# Antibody recognition of a DUF2218 domain-containing protein

The target is a DUF2218 domain-containing protein from Alphaproteobacteria.

Target sequence: MLKFSADVQTTSASKYLQQLCKHFAHKVTVDYTPEEARVQFPPGRCLMLADTETLRFHCQADNEKAMPVIKDIIERHLVKFAWREELTFQWVNEIPAEAEEILLSPAFMTAPESNDQKEGAGEQAH

Starting Fv, numbered sequentially along its heavy (H:) and light (L:) chains: VH: EVQLVESGGGLVKPGGSLKLSCAASGFTVSEYYLSWVRQTPEKRLEWVAMIWAHSGNKYYPDSVKGRFTISRDNAKNTLYLQMSSLRSEDTAMYYCARLSLLRRRPYWGQGTLVTVSA VL: DIQMTQSPASQSASLGESVTITCLASQTVRRLLAWYQQKPGKSPQLLIYAASKLVDGVPSRFSGSGSGTKFSFKISSLQAEDFVSYYCQQNYYIPRTFGGGTKLEIK

All structures and binding effects here are computed predictions, not experimental measurements.

## H:A53->R/H:G56->R/H:K58->L

In CDR-H2, the backbone of H:A53 hydrogen-bonds to target D31 (target residues carry no prefix). H:G56 grazes E119, while H:K58 brushes E113, Q117 and E119.

The candidate is predicted to bind worse than its parent, the starting design, and is dropped. H:R53 reaches Y32, but the other new residues make little contact. The pose shifts and positions H:53 to H:55 lose their backbone hydrogen bonds to D31, a likely source of the penalty.

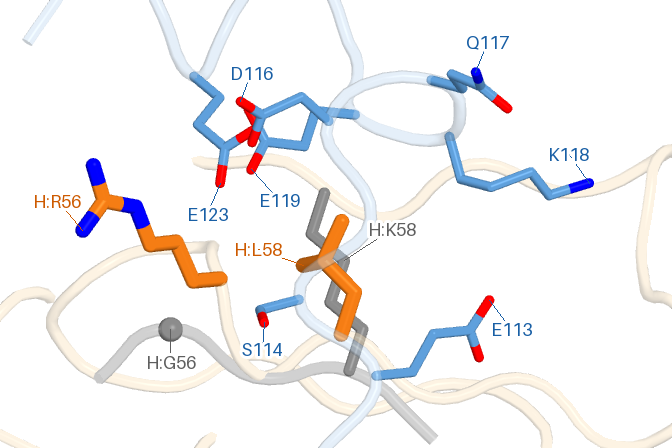
H:K58->L and H:G56->R near target E113, Q117, K118 and E119, with old side chains gray, new ones orange and target residues blue. In every panel, a dashed line is a polar contact in that particular model; the text follows the consensus of the predictions, so the two can differ.

## H:H54->S/H:L101->F

H:H54 hydrogen-bonds to D31 and Y32 on a target strand. In CDR-H3, H:L101 lies against E36 and R38, its backbone bonded to E36.

The pair is predicted to be neutral, and the parent stays. H:S54 adds a backbone-to-backbone bond with Y32, whereas H:F101 keeps the E36 bond but rests only against R38. Small gains and losses may cancel.

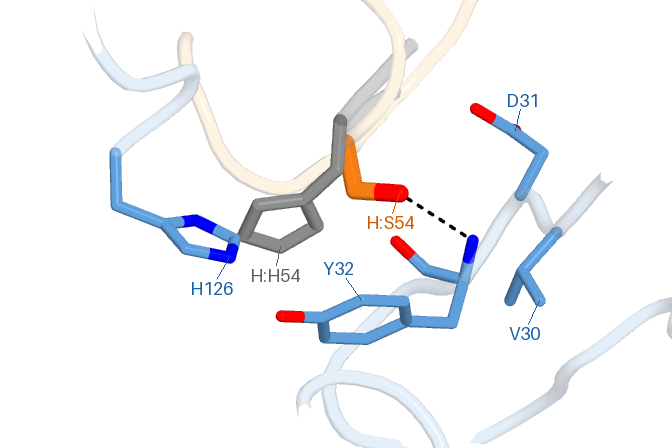
H:H54->S beside target V30, D31 and Y32.

## H:S100->Y/H:L102->Y

These CDR-H3 mutations replace H:S100, which hydrogen-bonds to E36, and H:L102, which bonds to E36 through its backbone and touches helical E98 and I102.

Predicted affinity is essentially unchanged, so neither is kept. H:Y100 bonds to E35 instead, and H:Y102 extends to L49 and A99. The larger rings seem to fit without offering a net advantage.

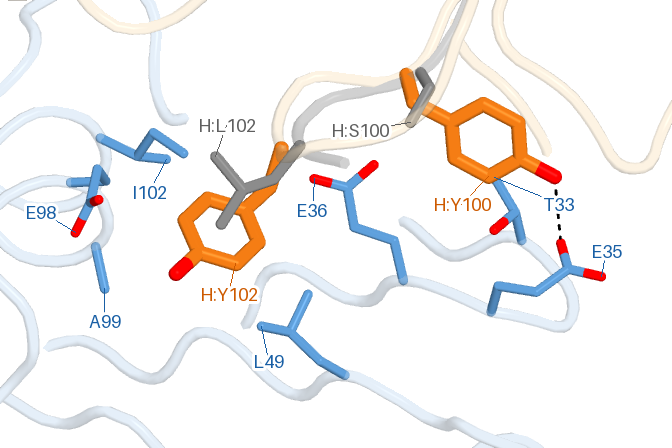
H:L102->Y and H:S100->Y among target E35, E36, L49, E98 and I102.

## H:A53->G/L:Y93->L

H:A53 contacts D31 through its backbone, and L:Y93 in CDR-L3 rests against P106.

This candidate underperforms in silico and is discarded. Both replacements preserve those contacts, but neighboring CDR-L3 residues lose packing against S105 and A107, and H:Y33 no longer lies against R38. A more flexible glycine or the missing aromatic ring could each loosen the fit.

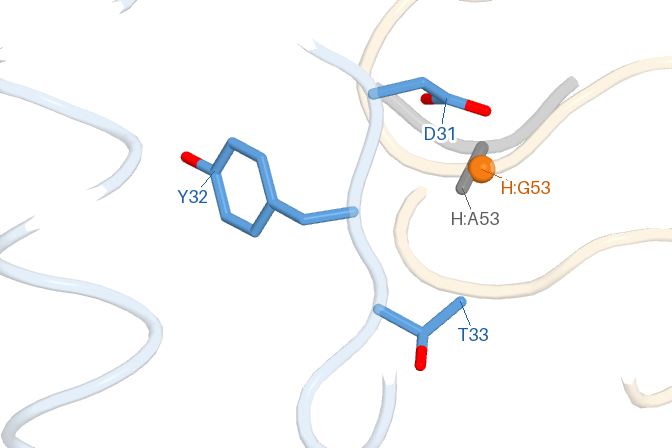
H:A53->G next to target D31, Y32 and T33.

## H:E31->N/L:L32->Y

H:E31 in CDR-H1 touches P34. L:L32 in CDR-L1 sits against E101 and I102 on the target helix.

Predicted affinity is far lower, and the parent is retained. H:N31 still touches P34, while L:Y32 bonds to the E101 backbone but loses I102. The pose moves, breaking the L:R30 salt bridge to E101 and the H:L102 bond to E36. Tyrosine may be too bulky here, although its effect is not isolated.

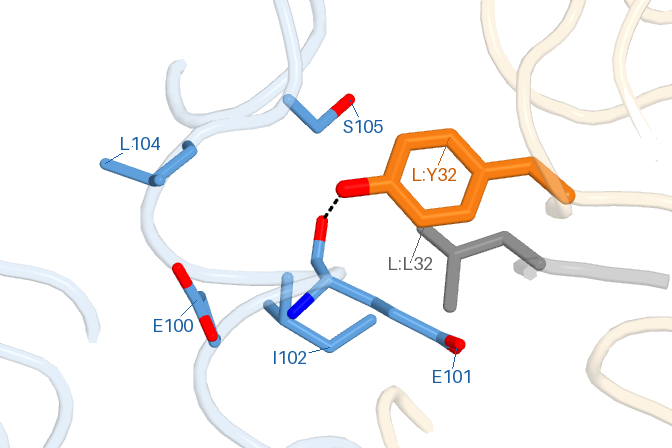
L:L32->Y against target E101, I102 and L104.

## H:S100->L/L:L32->D/L:Y92->T

In the parent, H:S100 bonds to E36 and L:L32 covers E101 and I102. L:Y92 lies along S105 and P106, with a backbone bond to S105.

Together the mutations are predicted to be strongly deleterious and are rejected. H:L100 cannot make the serine's hydrogen bond, L:T92 packs only against P106, and L:D32 scarcely reaches E101. Placing a carboxylate near that glutamate probably adds to the cost. Both replacements of L:L32 give up I102, suggesting that this hydrophobic contact matters.

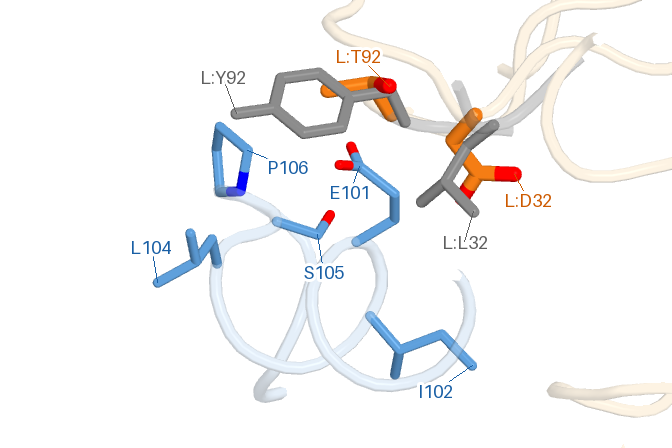
L:Y92->T and L:L32->D near target E101, I102, S105 and P106.

## H:W52->Q/L:Y92->W/L:R96->F

H:W52 spans D31, R38 and M109. In CDR-L3, L:Y92 contacts S105 and P106, while L:R96 has no persistent partner.

The combination is predicted to strengthen binding and becomes the parent. L:W92 keeps the S105 bond, reaches L104 and adds a backbone bond with A107, which L:F96 now touches too. H:Q52 retains only D31. Better nonpolar coverage of L104 through A107 plausibly explains the gain, though no single mutation can be credited.

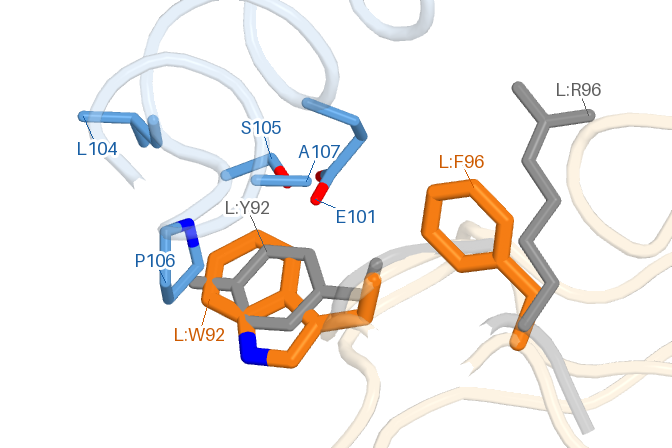
L:Y92->W and L:R96->F around target L104, S105, P106 and A107.

## H:N57->D/H:R103->Q/L:R30->Y

H:N57 touches P112, H:R103 has no lasting target contact, and L:R30 forms a salt bridge with E101.

The candidate performs on a par with the parent in silico and is not adopted. H:D57 leaves the target, H:Q103 grazes F108, and L:Y30 lies against E101 without an ion pair. Added backbone bonds from H:L102 to E36 and from L:R31 to E101 may compensate.

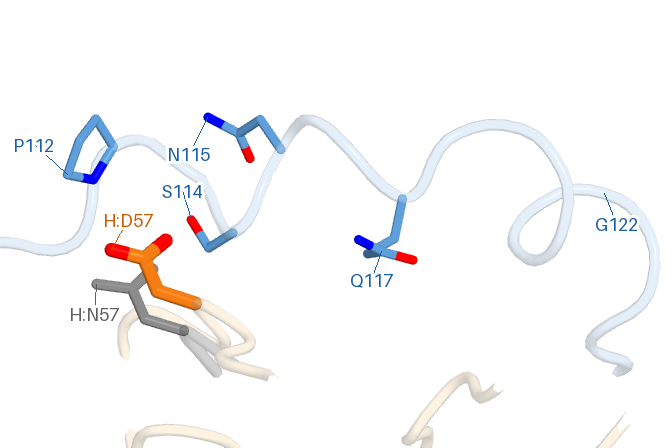
H:N57->D near target P112, S114 and N115.

## H:Y59->S/H:S100->R

In this parent, H:Y59 of CDR-H2 rests against P112, and H:S100 is only loosely in touch with E36.

These mutations are predicted to weaken binding and are set aside. H:R100 gains a salt bridge with E35, but H:S59 merely skims T110 and E113. An ion pair with a loop residue may be too little to repay the lost ring contact.

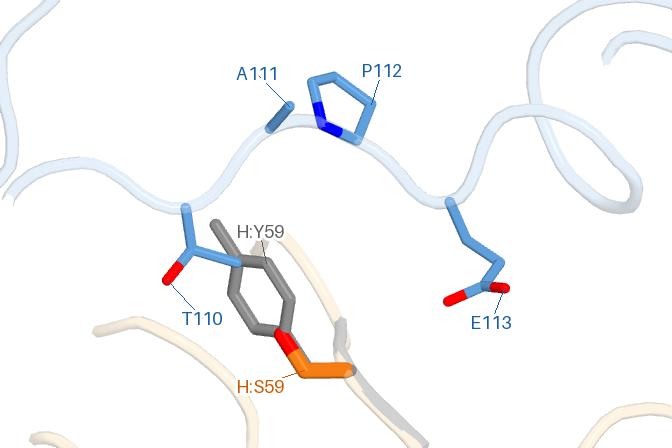
H:Y59->S beside target T110, P112 and E113.

## H:Y32->F/L:R30->S

H:Y32 in CDR-H1 lies across T33, P34 and E35 and hydrogen-bonds to E35. L:R30 pairs with E101.

Predicted affinity is lower, leaving the parent in place. H:F32 keeps T33 and P34 but, lacking the hydroxyl, loses E35. L:S30 hardly reaches E101, whereas the earlier tyrosine still packed there. Either lost glutamate interaction could account for the decline.

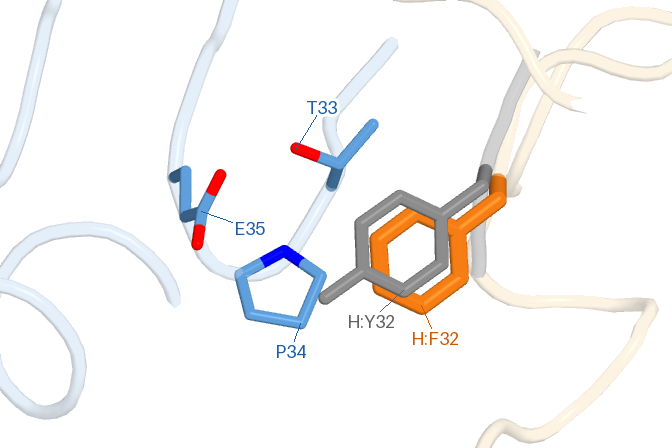
H:Y32->F facing target T33, P34 and E35.

## H:Y33->E/H:H54->S

H:Y33 in CDR-H1 now touches only T33. H:H54 lies against Y32 and bonds to D31 through its backbone.

This candidate outperforms the parent in silico and replaces it. H:E33 forms a salt bridge with R38, despite the like charge of nearby D31, and H:S54 adds hydrogen bonds to the Y32 backbone. The serine appeared earlier in a neutral pair, so the salt bridge is an attractive explanation, but the background differs and both may contribute.

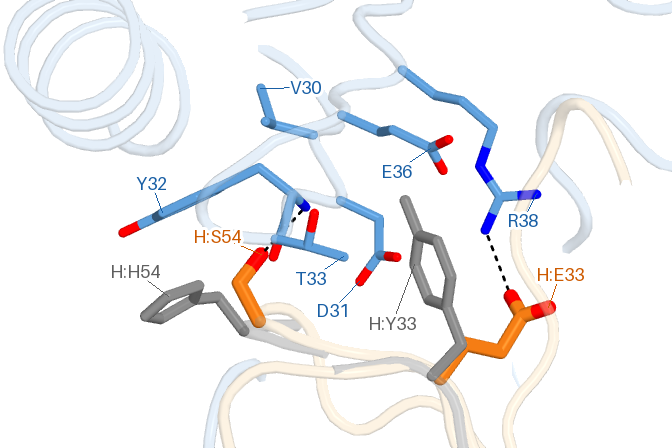
H:H54->S and H:Y33->E near target D31, Y32 and R38.

## H:L101->F

H:L101 still contacts E36 and R38, with its backbone bonded to E36.

On its own, this mutation is predicted to be beneficial, and it is carried forward. H:F101 keeps that bond and spreads across D31, Y32, T33, E36, A37 and R38, covering both strands that flank P34 and E35. H:L102 also regains its E36 bond. In the earlier neutral pair, the ring packed only against R38. The since-removed H:Y33 and H:W52 may have denied it room.

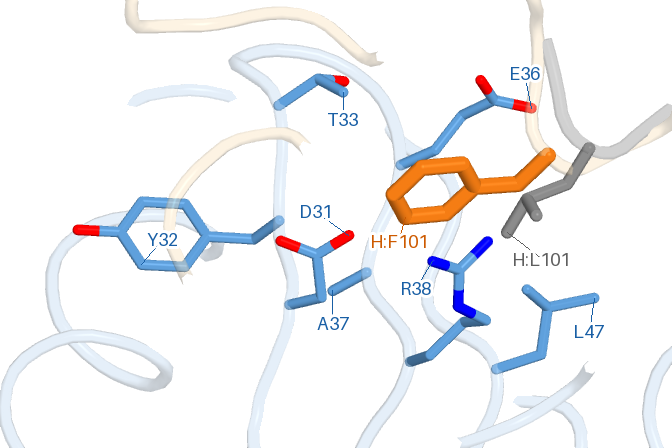
H:L101->F over target D31, T33, E36, A37 and R38.

## H:Q52->K/H:N57->M/H:R103->V

H:Q52 touches D31, and H:N57 touches K118. H:R103 contacts I102 while sitting close to the like-charged R38.

The candidate is predicted to bind worse and is not retained. H:M57 keeps K118, but H:V103 loses steady contact, and H:K52 brings its own positive charge toward R38. The H:S54 side-chain bond to D31 and the H:L102 bond to E36 disappear. Repulsion and these lost bonds probably outweigh any relief from removing the arginine.

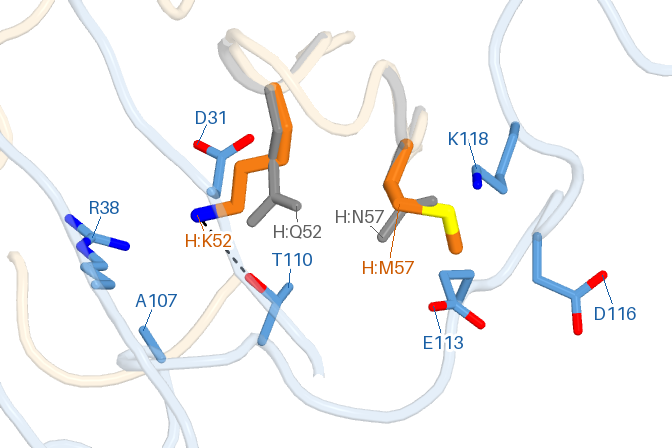
H:Q52->K and H:N57->M near target D31, R38 and K118.

## H:Y59->H

H:Y59 now lies against T110 and D116.

The mutation is predicted to be neutral, so tyrosine stays. H:H59 keeps T110 and hydrogen-bonds to it, but gives up D116. Contacts elsewhere are both gained and lost. A smaller ring seems sufficient here, perhaps because it preserves packing that serine could not.

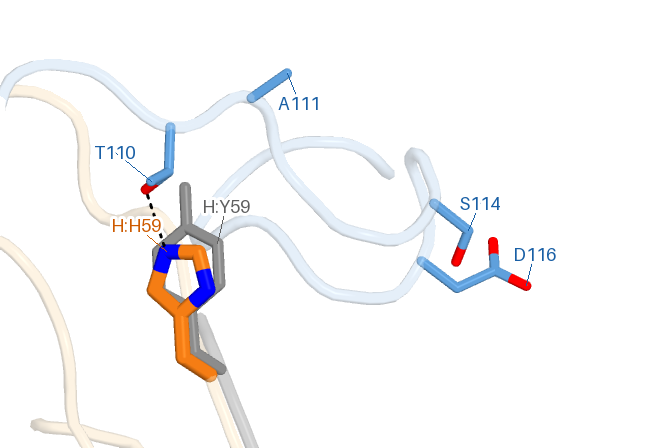
H:Y59->H beside target T110, A111 and D116.

## What the predictions favor

The best design carries H:Y33->E/H:W52->Q/H:H54->S/H:L101->F/L:Y92->W/L:R96->F. It is predicted to bind far better than the starting Fv, with a confidently modelled interface.

Its sequences are: VH: EVQLVESGGGLVKPGGSLKLSCAASGFTVSEYELSWVRQTPEKRLEWVAMIQASSGNKYYPDSVKGRFTISRDNAKNTLYLQMSSLRSEDTAMYYCARLSFLRRRPYWGQGTLVTVSA VL: DIQMTQSPASQSASLGESVTITCLASQTVRRLLAWYQQKPGKSPQLLIYAASKLVDGVPSRFSGSGSGTKFSFKISSLQAEDFVSYYCQQNWYIPFTFGGGTKLEIK

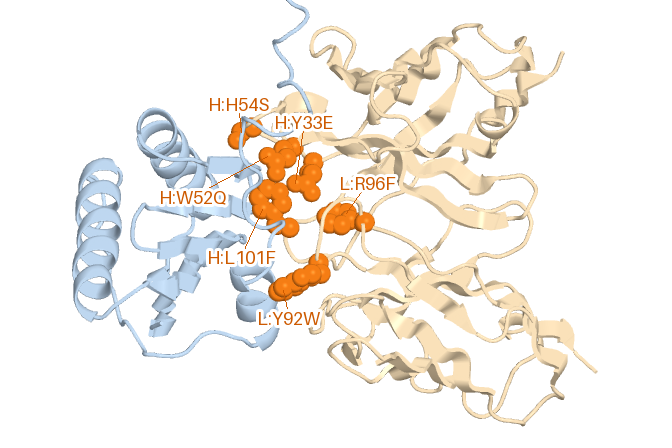
The whole final complex, with the target pale blue, the binder pale orange and side chains that differ from the start as orange spheres.

On the strands from D31 to R38, the predictions favor phenylalanine at H:101, the only gain traced to a single mutation, and only once its surroundings had changed. Around it, they favor glutamate at H:33 facing R38, neutral glutamine at H:52, and small residues at H:53 to H:55 (alanine and serines) that hydrogen-bond to D31 and Y32. Tyrosine at H:32 supplies a hydroxyl for E35.

On the helix, the preferred arrangement is leucine at L:32 against I102, with a long side chain such as arginine at L:30 reaching E101. The adjoining L104 to A107 stretch suits aromatics at L:92, L:93 and L:96. Further along the target, a ring at H:59 appears useful, either tyrosine or histidine.

The main things to avoid are tyrosine or aspartate at L:32, lysine at H:52 near R38, CDR-H2 changes that disrupt the D31 bonds, and serines that surrender contact at H:59 or L:30. These warnings come from combined mutations, so individual blame remains uncertain.